Mutations at the interface between an antibody Fv and Sigma-24

The starting design was an antibody Fv modelled against helices of Sigma-24 from Gammaproteobacteria. None of the binders described here was made or assayed, so all structures and effects on binding are predictions.

Target: MSEQLTDQVLVERIQKGDKNAFNVLVVRYQNKVAALVSRYVPQADVPDVVQESFIKAYRALASFSR

Starting design: VH: EVQLLESGGGLVQPGGSLRLSCAASGFTFSKDTMNWVRQAPGKGLEWVSSIDAEGILIYYADSLKGRFTISRDNSKNTLYLQMNSLRAEDTAVYYCARTDKRKTDIWGQGTLVTVSS VL: QSVLTQPPSASGTPGQRVTISCTGTSSFNIAKRDVSWYQQLPGTAPKLLIYGNDKRASGVPNRFSGSKSGTSASLAISGLRSEDFADYYCGTLDYNVGKYVFGGGTRLEIK

Folding the sequences together gives this model.
């Protein structure tokens, strides 16, 4: 059985400060987030908006959130 | 003056390890994405890895197959590349480079890594 | 093999204009992506020439220009000089996977 950690397990590890768990989420969702962003922003801005979106997500998950 | 200076290259046997360093000066290192780019002798440029300013977003070239680890220490203005399980195909000059809003505009002089029996 | 295709070589004589192309493969479309161009003089590190398809980096003479039309980007060098002998690389971010890619490089010979 292939083991793939659930988003819930990854989020739990991120809340404990595990940046490696966040990189798994980035790999998992990079293409999907880029496709979504590309529909709503100018092409030149897509990379920056994707990056900012992931950084904001990390900060929200890693801070004192519950 | 803006500078990037790589070090840690050398001769190593297959299966060995090396740690590359890149010392930054003259700019706010902690605000920029950093990259490793390599160039095999007589070949073109190959992007290796990148790491954002905070060490949150890390990407690797597929060719590395999990053997390399990028990291940074913003208190020392230093970028690192830990290279494990080295192969002959990893022989290259390794450059560090700074990216500011998709401009990869500052490059070091490179450090040579030779993987040979 | 890169997803960005460049001719392996180009040549011109002093004073002429030369163009170097950079084309995505059928599976990698650069129409929606910013393309950069890098110069690598013999024995030196790469230097950024062009970013954002057509913007010159600081200190780059205006005889270097970039453009993009559809699935192909071009670097043009006018008023060729012997010091332009170098390898030239295009590059772009594959933002779908967060990974950077360079073209295979073009060696420009000045006859």
């Amino acid at each position: 059985m292939s083991e793939q950690l659930t988003d819930q397990v990854l989020v739990e590890r991120i809340q404990k400060g595990d940046k490696n768990a966040f990189n798994v989420l980035v790999v998992r969702y990079q293409n999907k987030v880029a496709a979504l962003v590309s529909r709503y922003v100018p092409q030149a801005d897509v990379p920056d908006v994707v990056q900012e979106s992931f950084i904001k997500a990390y900060r929200a998950l890693a801070s004192f959130s519950r | 003056e803006v500078q990037l200076l790589e070090s840690g290259g050398g001769l190593v046997q297959p299966g060995g390890s090396l740690r590359l360093s890149c010392a930054a000066s003259g700019f706010t290192f902690s605000k920029d994405t950093m990259n490793w780019v390599r160039q095999a002798p007589g070949k073109g440029l190959e992007w290796v890895s990148s790491i954002d300013a905070e060490g949150i977003l890390i990407y690797y070239a597929d060719s590395l197959k999990g053997r390399f680890t990028i990291s940074r220490d913003n208190s020392k203005n230093t970028l690192y590349l830990q290279m494990n399980s080295l192969r002959a195909e990893d022989t290259a000059v390794y450059y560090c480079a700074r990216t500011d809003k998709r401009k990869t505009d500052i490059w070091g002089q490179g450090t040579l890594v030779t993987v040979s029996s | 093999q890169s997803v960005l295709t460049q001719p392996p070589s180009a040549s011109g004589t002093p004073g002429q204009r030369v163009t170097i192309s950079c084309t995505g493969t059928s599976s990698f479309n650069i129409a929606k992506r910013d393309v950069s161009w890098y110069q690598q003089l013999p024995g030196t590190a790469p230097k950024l020439l062009i970013y954002g398809n057509d913007k010159r980096a600081s200190g780059v003479p205006n005889r270097f220009s970039g453009s993009k039309s559809g699935t192909s980007a071009s670097l043009a060098i006018s008023g060729l000089r012997s010091e332009d002998f170098a390898d030239y690389y295009c590059g772009t971010l594959d933002y779908n996977v967060g990974k950077y890619v360079f073209g295979g490089g073009t060696r420009l010979e000045i006859k």

With each chain numbered sequentially, heavy-chain I56, L57 and Y59 of CDR-H2 covered a largely hydrophobic target patch including F22, V26, F54, I55 and Y58. Heavy-chain E54 and R102 formed salt bridges with target R59 and D48, respectively. In CDR-L3, light-chain Y95 rested on target A34, V46 and P47, and backbone hydrogen bonds tied the loop to target Q30 and N31. This Fv was the first working design, the reference that each round mutated and was compared with.

1. Light-chain Y95->L + N96->Y lowered predicted affinity. The new tyrosine took over the old one's contacts with target Q30, A34 and V46, while the leucine met only Q30. The backbone bond to target N31 disappeared, as did heavy-chain Y59's hydrogen bond, suggesting that the loop had slipped by one residue.

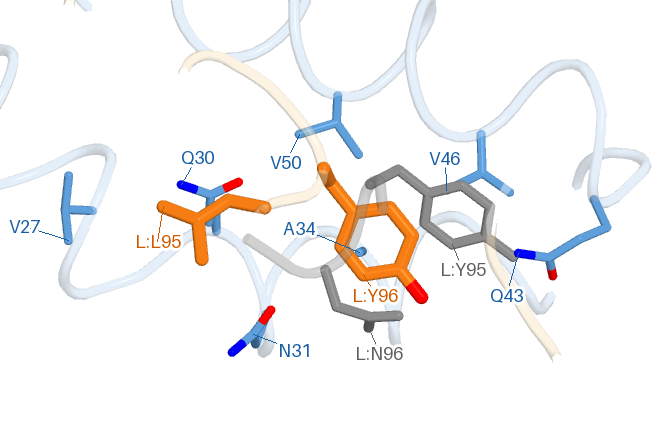
Light-chain Y95->L + N96->Y near target Q30, N31, A34 and V46, with old side chains gray, new ones orange and target residues blue. Throughout, dashed lines are the polar contacts of just the one model drawn; the description keeps to bonds found in a majority of the models.

2. Heavy-chain I56->L + I58->M + light-chain N96->Y gave much lower predicted affinity. Heavy-chain I56 had lain against target F22 and Y58, and its neighbour I58 had grazed target N23. The variant could not be placed reliably, leaving the cause unclear.

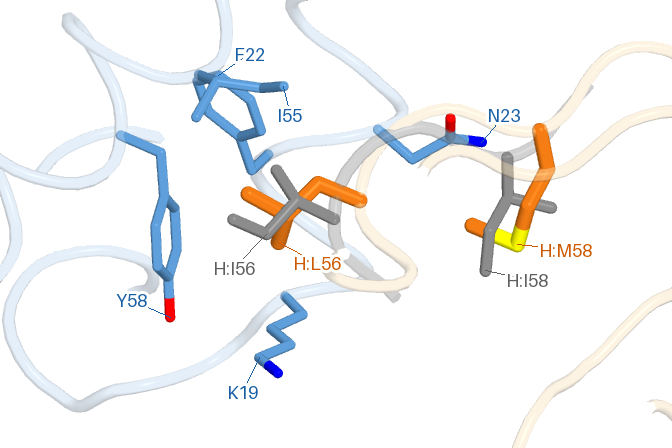
Heavy-chain I56->L + I58->M beside target F22, N23 and Y58.

3. With heavy-chain I58->N + light-chain D34->M + G98->T, predicted affinity was lower. The methionine reached target A44 and the threonine hydrogen-bonded to target Q30, but heavy-chain Y59 lost its hold on that glutamine. The exchange of partners may have been unfavorable.

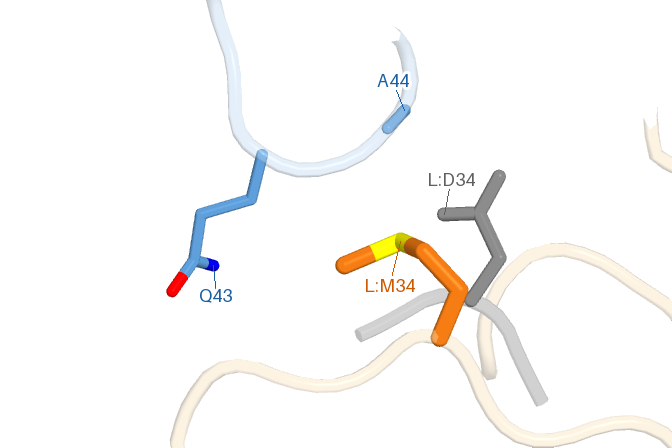
Light-chain D34->M beside target Q43 and A44.

4. Heavy-chain G55->V + light-chain K32->A + L93->G lowered predicted affinity sharply. No dependable pose emerged. Both light-chain mutations cut back side chains that had met target Q43 and P47, so lost packing plausibly contributed.

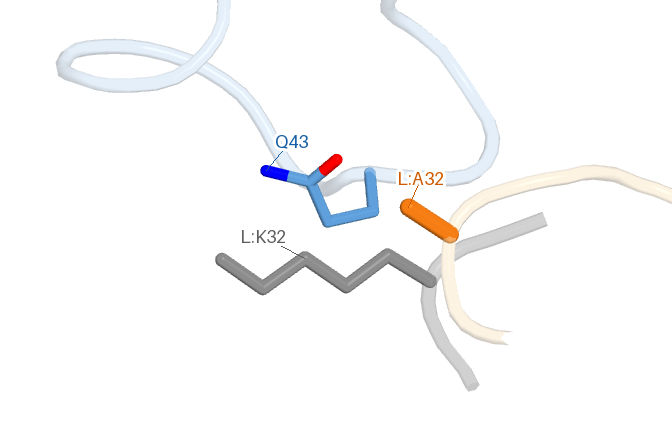
Light-chain K32->A next to target Q43.

5. After heavy-chain D52->F + E54->L + Y59->K, predicted affinity was far lower. Leucine could not reproduce the salt bridge to target R59, and lysine lacked the ring that had covered target V26 and Q30. Either loss might have mattered, but the binding geometry was uncertain.

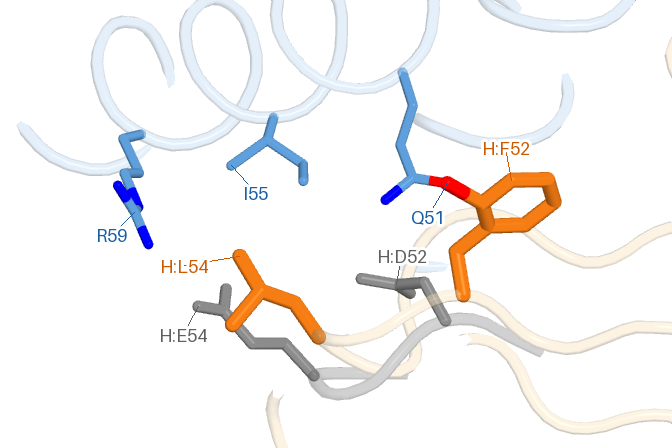
Heavy-chain D52->F + E54->L with target Q51, I55 and R59.

6. Heavy-chain D32->Y + light-chain Y95->V led to much lower predicted affinity. The aspartate had made no lasting target contact, whereas the original tyrosine had covered target A34, V46 and P47. With no trustworthy pose, the two effects could not be separated.

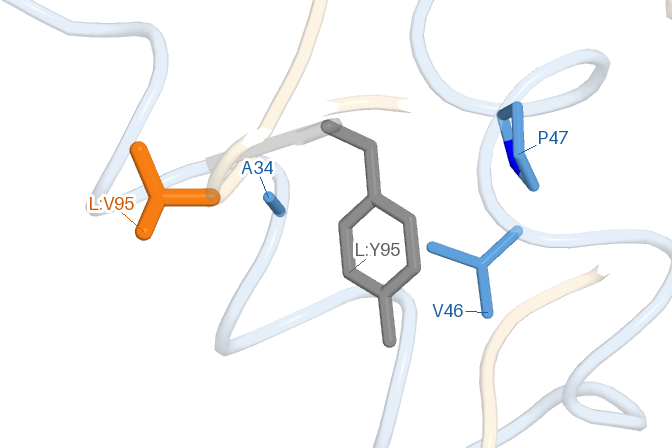
Light-chain Y95->V, overlaid on the earlier design's pose, near target A34, V46 and P47.

7. Light-chain Y95->V + N96->Y gave higher predicted affinity, and both mutations entered the working design. Valine kept the old contacts and added target V50. Tyrosine preserved the backbone bond to target N31, lay across N31, A34 and A35, and hydrogen-bonded to S38 on the same helix. Round 1 had differed only by leucine at light-chain 95, so the smaller, beta-branched valine probably let the loop stay in register while the ring covered new surface.

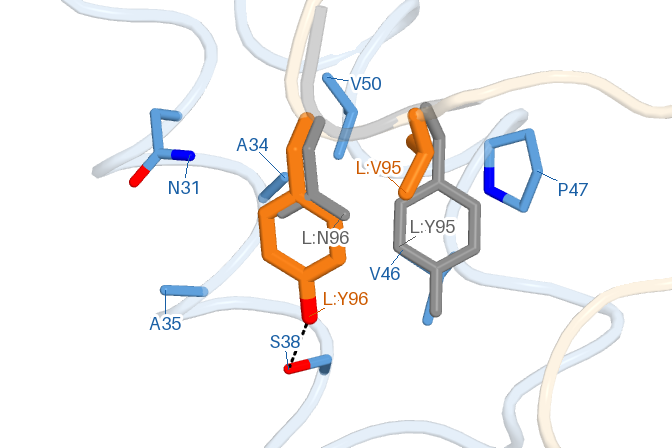
Light-chain Y95->V + N96->Y among target N31, A34, A35, S38 and V50.

8. Heavy-chain Y59->F + R102->G + light-chain G98->M made predicted affinity much lower. The mutations removed a hydroxyl near target Q30 and the arginine that had bonded to target D48 and the A44 backbone. These polar losses were plausible causes, although no reliable complex was obtained.

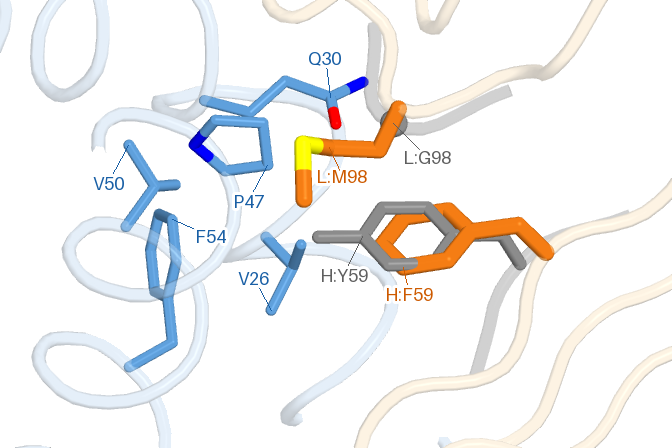
Heavy-chain Y59->F + light-chain G98->M near target V26, Q30 and V50.

9. For light-chain Y96->N + G98->N + K99->R, predicted affinity was far lower. The pose was unresolved. Restoring asparagine removed the ring from target A34 and A35, and replacing the glycine may also have strained the loop.

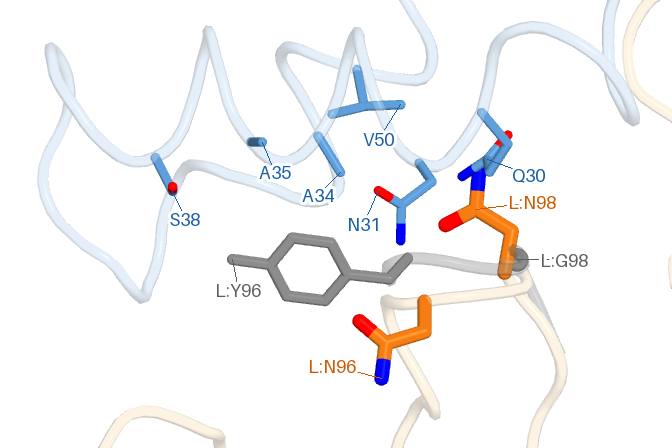
Light-chain Y96->N + G98->N, superimposed on the earlier design's pose, with target Q30, N31, A34 and A35.

10. Heavy-chain G55->Q + I56->L + D100->R produced higher predicted affinity, and all three were carried forward. Leucine retained target F22 and Y58, traded I55 for K19, and made a backbone hydrogen bond to target N23. The glutamine only skimmed target K19, and the arginine had no stable contact. Heavy-chain E54 and I58 gained backbone bonds to target K19 and N23, respectively, and heavy-chain R102 added a salt bridge to target D45. CDR-H2 seemed to sit more closely, though no single mutation could be credited.

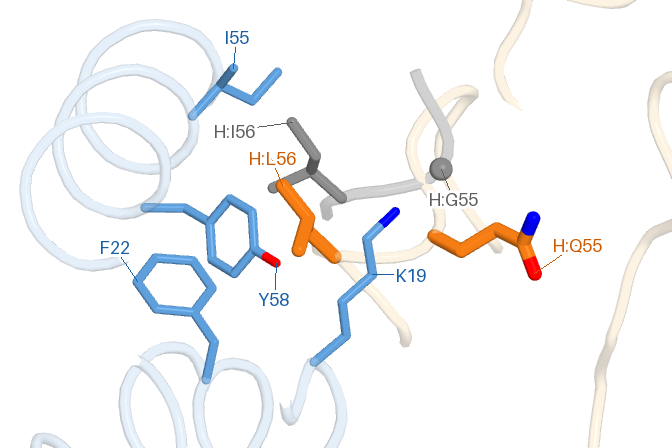
Heavy-chain G55->Q + I56->L beside target K19, F22, I55 and Y58.

11. Light-chain V95->G + Y96->N + G98->L greatly lowered predicted affinity. The valine and tyrosine had together covered target N31, A34, A35, V46 and P47. Removing both probably deprived CDR-L3 of its main packing, and the variant had no convincing pose.

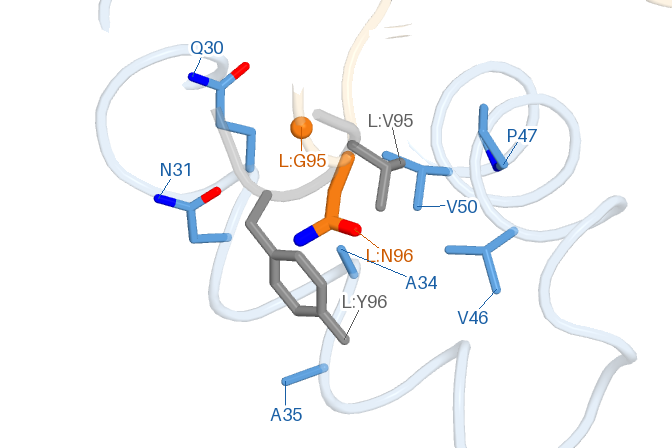
Light-chain V95->G + Y96->N near target N31, A34, V46 and P47.

12. With light-chain F28->I + D34->Y, predicted affinity was much lower. Position 28 made no persistent contact either way, while the tyrosine settled on target A44 and hydrogen-bonded to target D45. Elsewhere, backbone bonds to target N23 and Q30 were lost, and heavy-chain Y59 left target V26. The local gain may have come at the expense of the wider fit.

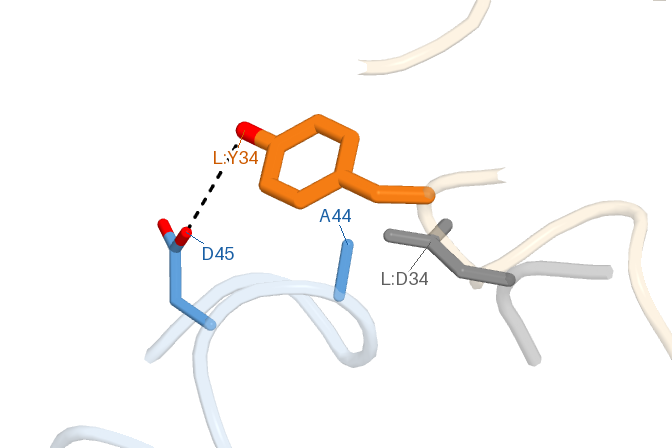
Light-chain D34->Y beside target A44 and D45.

13. Heavy-chain D32->Y + Q55->G + light-chain Y96->N left predicted affinity far lower. Of the replaced residues, only the tyrosine had made substantial contact, with target N31, A34 and A35. Its loss was a likely contributor, as in rounds 9 and 11, but the variant's placement was unreliable.

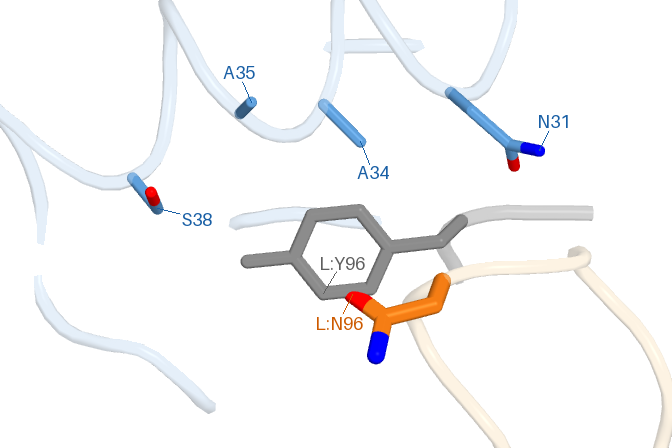
Light-chain Y96->N with target N31, A34, A35 and S38.

14. Heavy-chain L56->R + light-chain G98->S resulted in much lower predicted affinity. The leucine had nestled against target K19, F22 and Y58, where a positive charge might be poorly accommodated. No credible pose was available to check this, and the serine could also have contributed.

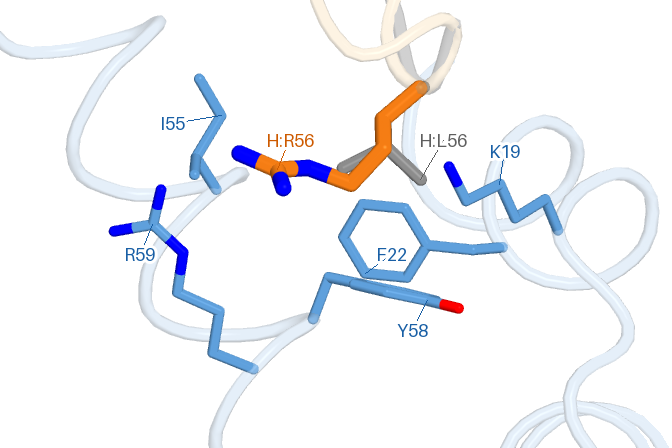
Heavy-chain L56->R, laid onto the earlier design's pose, near target K19, F22, Y58 and R59.

15. After heavy-chain I58->M + light-chain F28->I + R33->N, predicted affinity was higher, and the variant became the working design. Methionine kept the backbone bond to target N23 and also packed against that residue, perhaps through its longer, flexible side chain. Heavy-chain L56 gained target I55. Neither light-chain position engaged the target steadily, though indirect effects remained possible.

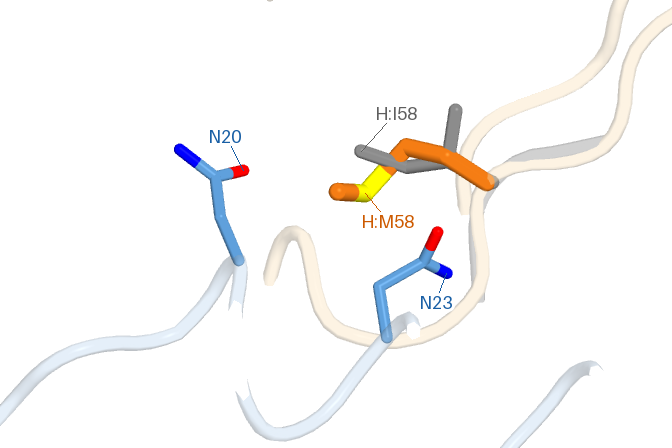
Heavy-chain I58->M next to target N20 and N23.

16. Heavy-chain D52->N + light-chain A31->G + D34->Y left predicted affinity essentially unchanged, and none was retained. Asparagine, like aspartate, only brushed target Q51 and I55. The tyrosine's packing on target A44 may have offset the loss of the salt bridge between heavy-chain E54 and target R59. Both mutations of round 12 were present here, so their penalty appeared to depend on context.

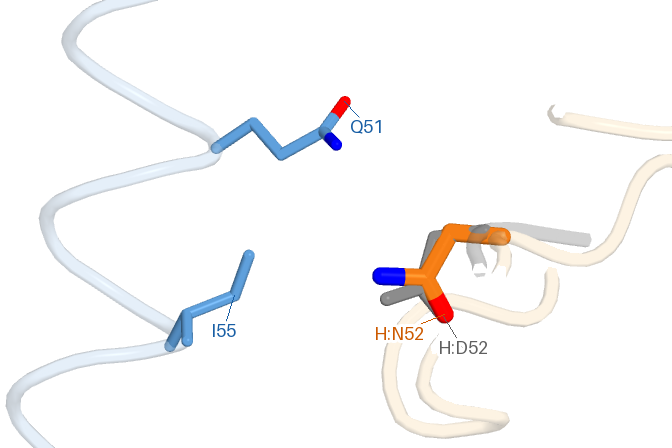
Heavy-chain D52->N near target Q51 and I55.

17. Heavy-chain D52->S + L56->W + light-chain D34->P lowered predicted affinity steeply. Tryptophan may have been too large for the leucine's place among target K19, F22, I55 and Y58, or proline may have distorted CDR-L1. The pose was too uncertain to tell.

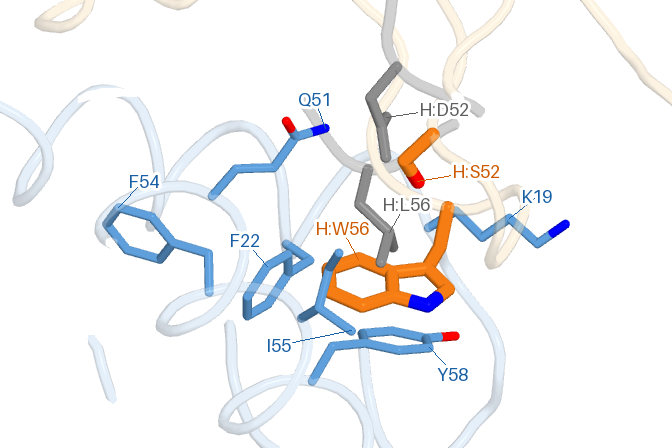
Heavy-chain D52->S + L56->W among target F22, Q51, I55 and Y58.

The best design was that of round 15, with a confidently modelled interface and far higher predicted affinity than the start. It carried heavy-chain G55->Q + I56->L + I58->M + D100->R and light-chain F28->I + R33->N + Y95->V + N96->Y.

Final design: VH: EVQLLESGGGLVQPGGSLRLSCAASGFTFSKDTMNWVRQAPGKGLEWVSSIDAEQLLMYYADSLKGRFTISRDNSKNTLYLQMNSLRAEDTAVYYCARTRKRKTDIWGQGTLVTVSS VL: QSVLTQPPSASGTPGQRVTISCTGTSSINIAKNDVSWYQQLPGTAPKLLIYGNDKRASGVPNRFSGSKSGTSASLAISGLRSEDFADYYCGTLDVYVGKYVFGGGTRLEIK

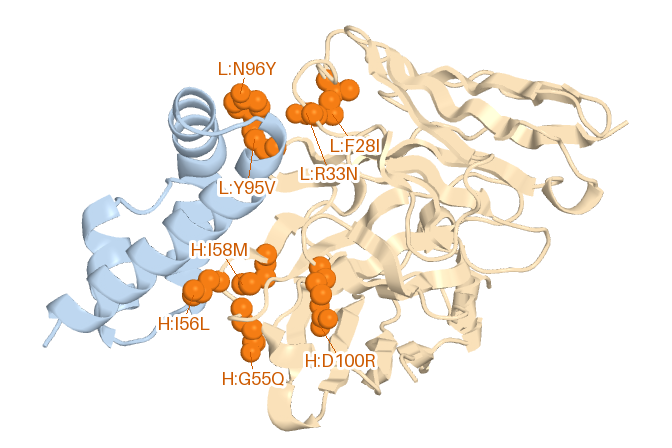
The whole final complex, with the target pale blue, the binder pale orange and side chains that differ from the start as orange spheres.

Against this target, the predictions favored two packed patches secured by backbone hydrogen bonds. In the first, leucines at heavy-chain 56 and 57 covered target F22, V26, F54, I55 and Y58, with heavy-chain M58 against target N23 and heavy-chain Y59 bonded to target Q30. In the second, a compact valine at light-chain 95 met target A34, V46 and P47, while an aromatic ring at light-chain 96 lay along target N31 and A35. These two residues were favorable only in variants that had both. Complementary charges flanked the patches, with heavy-chain E54 facing target R59 and heavy-chain R102 facing target D45 and D48.

The predictions disfavored leucine in place of valine at light-chain 95. Less certainly, because mutations came in groups, they argued against charge or great bulk at heavy-chain 56, replacing light-chain G98, stripping away the packing and salt-bridging side chains, and adding peripheral contacts at the cost of the backbone bonds to target N23, Q30 and N31.